User: The binder covers a surface of a SnoaL-like domain-containing protein formed by a helix, several strands and nearby loops.

The target sequence is MTVSPPQAPYVCAELYAQIQQFYSRQMNLLDGSAADPVAWSQTFTEDAVLGSNFQETPDTGRAAILKSMRDALAHISAQGTGDFRHWLAMIDVQPQPDGTLRTRYYGLAMATPEGGSLKIRGHVLCRDELVRRAGRWLVRRRHLEADGVPA

The starting binder is GLKKFIRKINRKIKRFVSRYFKQGIEVTEEDIDNFLEEVRKDIKEYNKTSKEPINEKEEKEYLKEFRDNIHLLIDLLPAFGQ

Backbone model:
Amino acid sequence: MTVSPPQAPYVCAELYAQIQQFYSRQMNLLDGSAADPVAWSQTFTEDAVLGSNFQETPDTGRAAILKSMRDALAHISAQGTGDFRHWLAMIDVQPQPDGTLRTRYYGLAMATPEGGSLKIRGHVLCRDELVRRAGRWLVRRRHLEADGVPA
Amino acid sequence: GLKKFIRKINRKIKRFVSRYFKQGIEVTEEDIDNFLEEVRKDIKEYNKTSKEPINEKEEKEYLKEFRDNIHLLIDLLPAFGQ
């Protein structure tokens, strides 16, 4: 549990805009016919950990993250789910003394099957650790928490 | 106890769905039925030693919840690349 945020200083506007653009570009790599699992995996550090409360074990390392994304895209294609659209909102950014960022945000994943209705496929609370490497932001750690998944 | 048993089954559900997902195969209703039949056997075993066994009505309710959880995970895993 963290200290109440109403008294915490805001990050500067340039940083916040960079982080929003980072997430927008990252989510574009998951969506639709332009999805690119290799580029997706490259938005994570080599040693990144991508976990959730709906997996038994996290994906550790860029190779595992890439494989899981390829598996997800193959599954989506085989199921006729339709292209996913991801919306992230309520993004909070907390700089750390070591120069990393901790972020907290909500994610929605939605898809409309051909001829069918819009369906929300997932709604998650996300917590990331972002590091800056060679002028770029990368995800070192991400945890996704879905409501309704029992402990 | 009962909470520990339910958590054990929920871990089995995560493994079940994740295994199919990572193999690139669809989880069918028949697969779910077969899995839940194994859970029925787990409930019978739990009842042999439990001070508060799960009765037939409660069993039906838990199996429905377990089926709902399976479907929730089927939606979540591909949605976020997990």

How do they meet?

Model: The binder uses mainly its first and third helices. On the first, K14 and R15 meet the target's N53–E56 loop, and F21 lies against the target's helix. On the third, L73, L76 and L77 gather around target F54, while F80 reaches the target's strands. All structures and outcomes here are computed, not measured.

User: Each trial starts from the best design so far, the parent. What does L76N do, in the binder's third helix?

Model: It is predicted to destabilize the complex severely. Leucine rests against target F54 and A146, whereas the asparagine variant has no reliable modelled pose. A polar amide probably suits this greasy spot poorly.

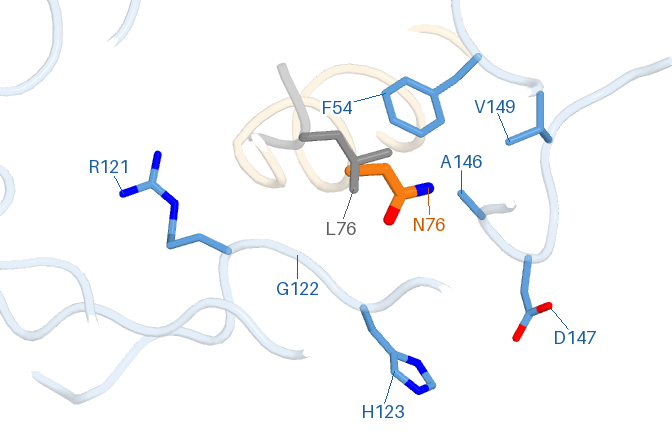
L76N near target F54 and A146, with the old side chain gray, the new one orange and target residues blue. These views use one predicted model apiece and draw its polar contacts as dashes; the text follows the consensus of the predictions, so the two can differ.

User: What about N69T+Q82V?

Model: The pair is superior by the score and becomes the parent. In the third helix, T69 touches target P150 as asparagine does. At the binder's tip, valine gives up glutamine's hydrogen bond to target Q55 and its contact with L144, but still meets L50, F54 and Q55. A nonpolar tip may suit that partly oily patch, though neither swap is tested alone.

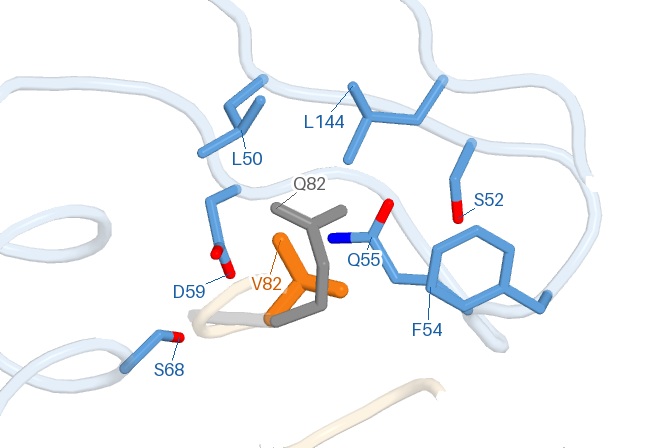
Q82V with target L50, F54, Q55 and L144.

User: And P78V, late in the third helix?

Model: The score is essentially unchanged, so the parent stays. Valine keeps proline's contacts with target H75 and I76 and adds F84, while binder D75 stops packing against target R121. Another compact nonpolar residue seems acceptable here.

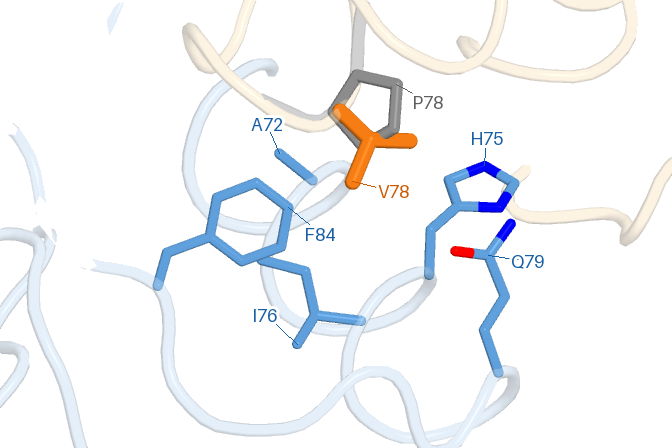
P78V with target H75, I76 and F84.

User: How does P78N+F80L fare?

Model: It is inferior by the score. Asparagine holds on to target H75 but loses I76. Leucine still touches target F54, V124 and L144, but falls short of H86, A109 and G122, which phenylalanine reaches. An underfilled pocket is plausible, although either swap could be responsible.

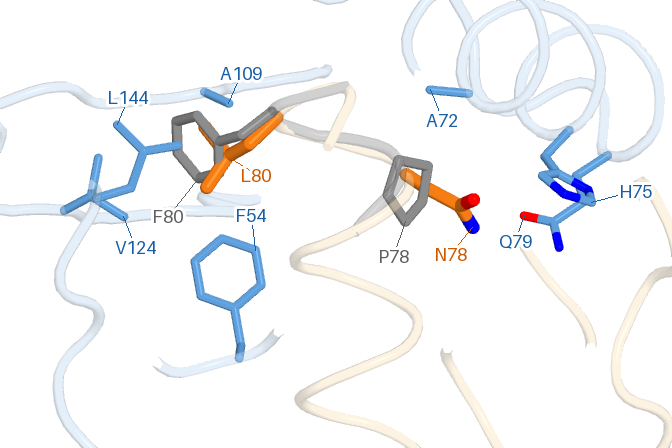
F80L+P78N with target F54, H75, V124 and L144.

User: What happens with K22H, on the first helix?

Model: This swap is predicted to stabilize the complex, and it is carried forward. Lysine only grazes target K67 and D71. Histidine sits against target S68 and hydrogen-bonds to D71, while its backbone bonds to K67. The shorter, stiffer side chain apparently places a polar group where the target's helix can use it.

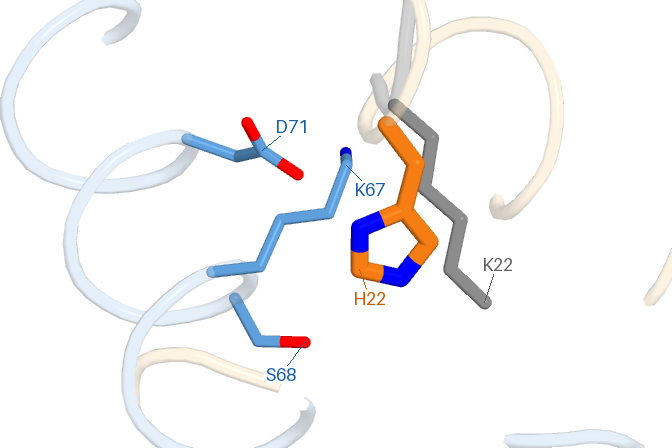
K22H with target K67, S68 and D71.

User: And A79V, near the end of the third helix?

Model: By the score, it is inferior. Valine retains alanine's contacts with target F84 and R121 and the backbone hydrogen bond to H86. However, binder D75 loses its salt bridge to target R121, and binder F80 loses target F54. The added branch may nudge its neighbors out of place.

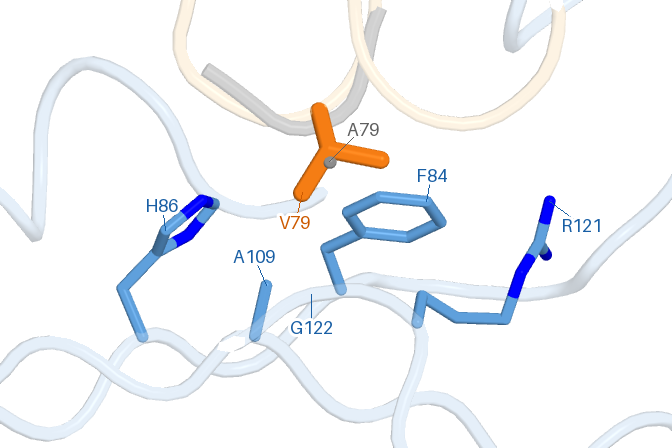
A79V with target F84, H86 and R121.

User: Does R7M, early in the first helix, matter?

Model: It makes no appreciable difference to the score and is not kept. Methionine touches target A151 just as arginine does, suggesting that the charge matters little at this edge.

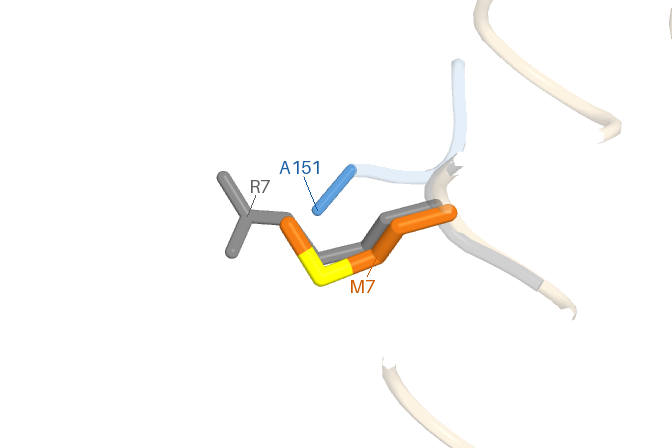
R7M with target A151.

User: What comes of R7N+S18Y+P78R+F80H?

Model: The combination is far inferior by the score. Binder N7 lets go of target A151, and R78 trades target A72 and H75 for Q79. Y18 rests on target Q55 and E56, where serine only brushes Q55, but binder K14 loses its packing on that loop. H80 merely skims target F54, M69 and L144. Losing phenylalanine's nonpolar fit is a likely cost, though the swaps cannot be separated.

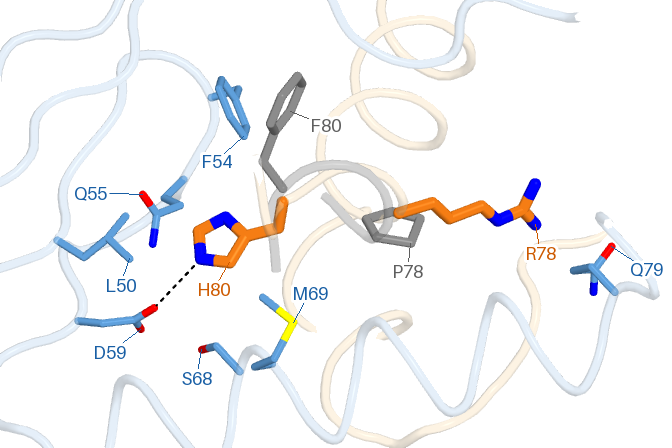
F80H+P78R with target F54, M69 and Q79.

User: And N10R+H22K+T69L+V82Q?

Model: Together they are predicted to destabilize the complex. Binder R10 adds a hydrogen bond to the backbone of target A151, L69 adds target V149, and Q82 bonds to target G51 and Q55. Lysine at 22, however, gives up histidine's bonds to the target's helix. That reverses an earlier gain and may outweigh the new contacts.

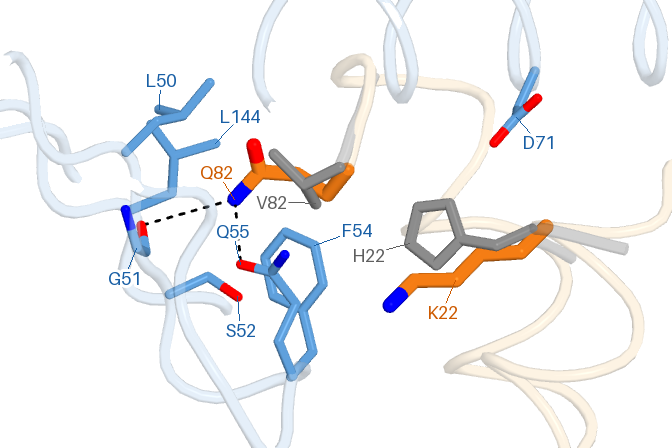
V82Q+H22K with target G51, Q55 and D71.

User: How about K14Q+L76W?

Model: A large destabilization is predicted. Glutamine keeps lysine's contact with target F54 and its hydrogen bond to the N53 backbone, but loses Q55 and E56. Tryptophan extends beyond leucine to target G122, H123 and V124, while binder L72 and L73 lose target G148 and V149, respectively. The big ring may pry its neighbors away, and the missing positive charge may also count.

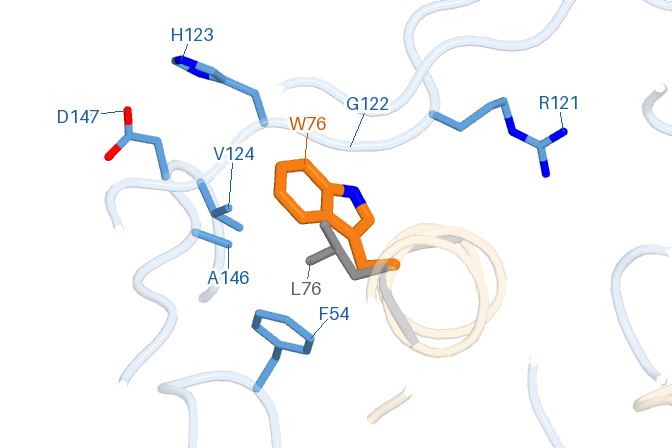
L76W with target F54, G122, H123 and V124.

User: What does F21W+L76Y give?

Model: It gives a design that is inferior by the score. W21 touches target D71, A72 and H75, like phenylalanine. Y76 adds target G122 and V124 and a hydrogen bond to the H123 backbone. Meanwhile, binder K14 loses target F54, and binder H22 loses target S68. The added bulk may shift the first helix, though either ring could be the cause.

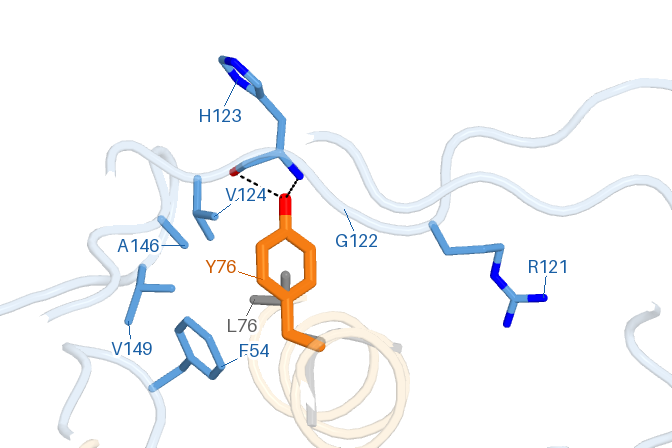
L76Y with target F54, G122, H123 and V124.

User: And F80Y by itself?

Model: It is predicted to destabilize the complex. Tyrosine leaves phenylalanine's pocket by target H86, A109, G122 and V124. It settles instead among target L50, Q55, S68 and M69, with a hydrogen bond to D59. The original pocket probably cannot accommodate the hydroxyl, and the new bond does not seem to compensate.

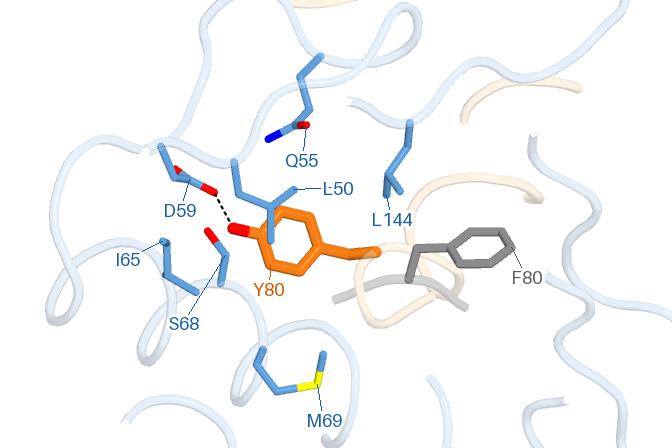
F80Y with target L50, Q55, D59 and M69.

User: What about N10F+F21A+L76M+P78Q?

Model: This set is markedly inferior by the score. F10 still touches target P150, and M76 adds target G122 to leucine's contacts. A21 replaces the ring's packing on the target's helix with a backbone hydrogen bond to H75, and Q78 loses target A72. Binder K14 also slips off target F54 and Q55. The grip looks looser in several places, with no single swap clearly to blame.

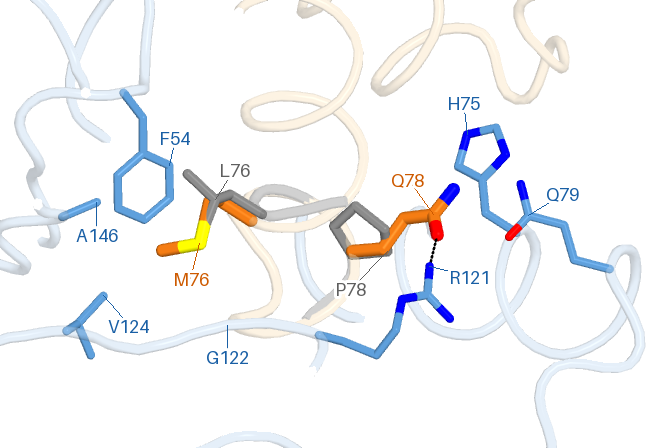
L76M+P78Q with target F54, H75, G122 and A146.

User: How does N10R+F21T+Q23A+V39A turn out?

Model: It is predicted to stabilize the complex and becomes the parent. R10 stays on target P150 and adds a hydrogen bond to the A151 backbone. T21 keeps only target H75, while binder H22 now packs against target D71 and binder E65 reaches target P150. Positions 23 and 39, the latter in the second helix, make no lasting target contact before or after. Credit cannot be divided, but a ring at 21 appears dispensable in this setting.

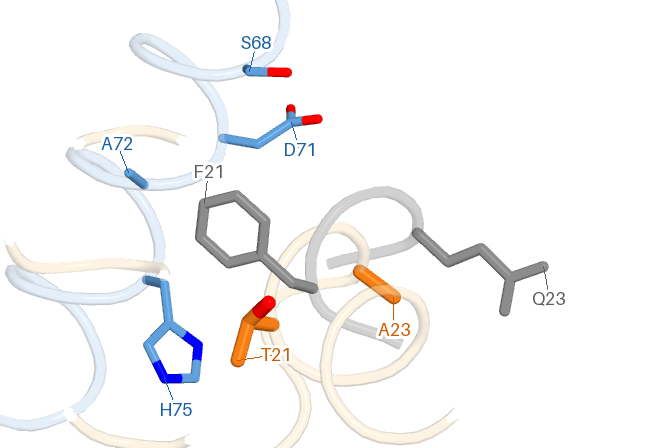
F21T+Q23A with target D71, A72 and H75.

User: And H22Y?

Model: Tyrosine is inferior by the score. It touches only target K67, giving up histidine's packing on S68 and D71 and the hydrogen bond to D71. Binder R11 also loses a salt bridge to target E56. Like lysine, tyrosine may be too long to make that D71 bond.

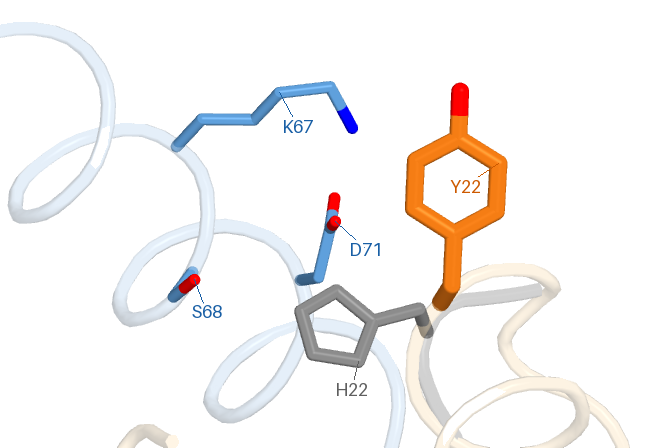
H22Y with target K67, S68 and D71.

User: What is the effect of R15N+E65D+L76I+F80L?

Model: These swaps are predicted to destabilize the complex greatly. N15 still touches target E56 but cannot form arginine's salt bridge, and the shorter D65 no longer reaches target P150. Binder I76 loses target A146, and L80 keeps only target F54. Charge pairing and nonpolar packing erode together, so their shares are unclear.

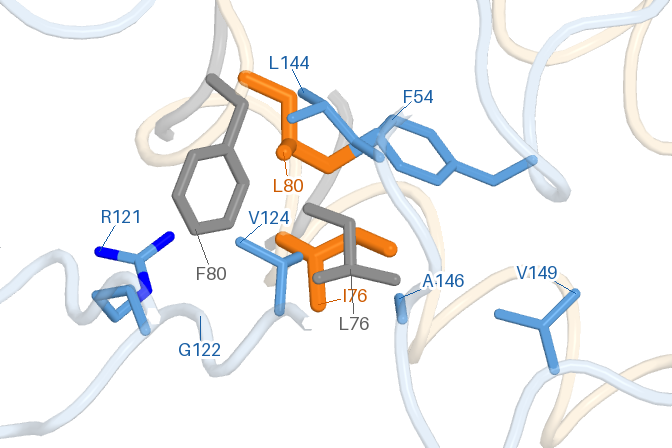
F80L+L76I with target F54, V124, L144 and A146.

User: And L73E+L76V+A79V+F80Y?

Model: The result is far inferior by the score. No dependable pose emerges, so the new contacts are unknown. Glutamate puts a charge where leucine meets target F54 and V149, and valine shortens the side chain facing target A146, both plausibly costly. A79V and F80Y are each already unfavorable alone in the predictions.

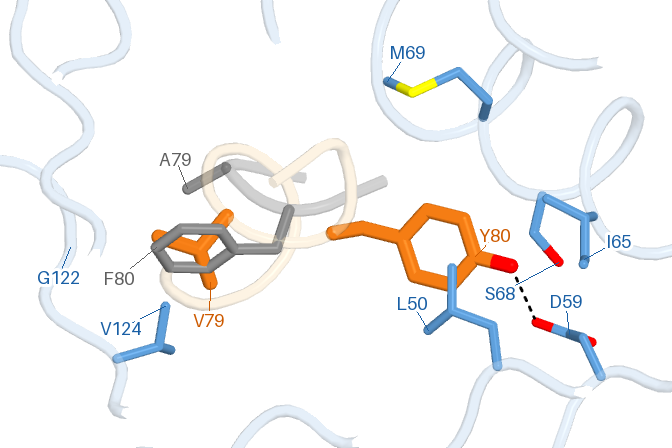
F80Y+A79V with target L50, D59, G122 and V124.

User: What does K14E+R15L do?

Model: The pair is predicted to destabilize the complex sharply. Glutamate loses lysine's hold on the target's N53–E56 loop and brings a negative charge close to E56. Leucine abandons arginine's salt bridge to that residue and finds no steady partner. Repulsion replacing attraction is the likely explanation.

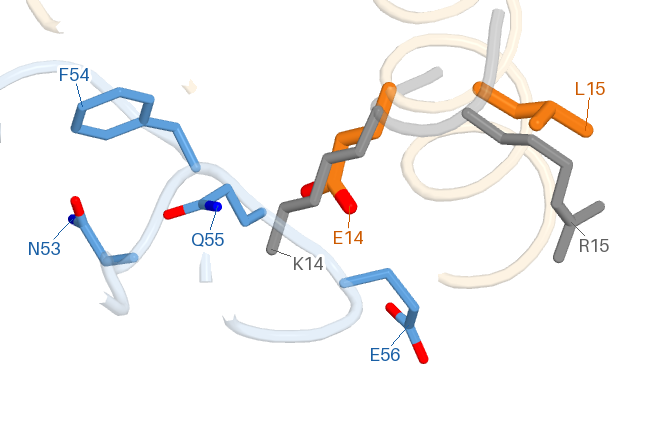
K14E+R15L with target N53, F54, Q55 and E56.

User: Which design is best overall?

Model: The one carrying N10R+F21T+K22H+Q23A+V39A+N69T+Q82V. It is far superior to the start by the score, and its interface is predicted with confidence.

Its sequence is GLKKFIRKIRRKIKRFVSRYTHAGIEVTEEDIDNFLEEARKDIKEYNKTSKEPINEKEEKEYLKEFRDTIHLLIDLLPAFGV

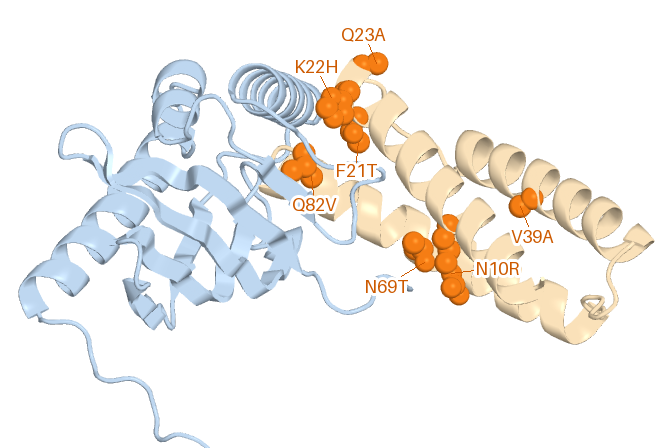
The final complex, with the target pale blue, the binder pale orange and side chains that differ from the start as orange spheres.

User: So what does this target want from a binder?

Model: The predictions favor a nonpolar core around target F54, supplied by binder L73, L76 and L77, with F80 filling the pocket by target H86, A109 and V124. Leucine at 76 and phenylalanine at 80 look especially hard to replace, since every design changing either fares worse, though most also carry other swaps. Position 79 favors alanine over valine, and 78 accepts compact proline or valine.

Around that core, the predictions favor positive K14 and R15 facing target E56, and histidine at 22 bonding to target D71. Binder D75 pairs with target R121 throughout the improved designs. R10, T21, T69 and V82 belong to successful combinations, without individual proof.

The predictions disfavor polar residues or big rings at 76, smaller or more polar residues at 80, and negative charge beside target E56. They also caution against gaining a new contact at the expense of a neighbor's fit.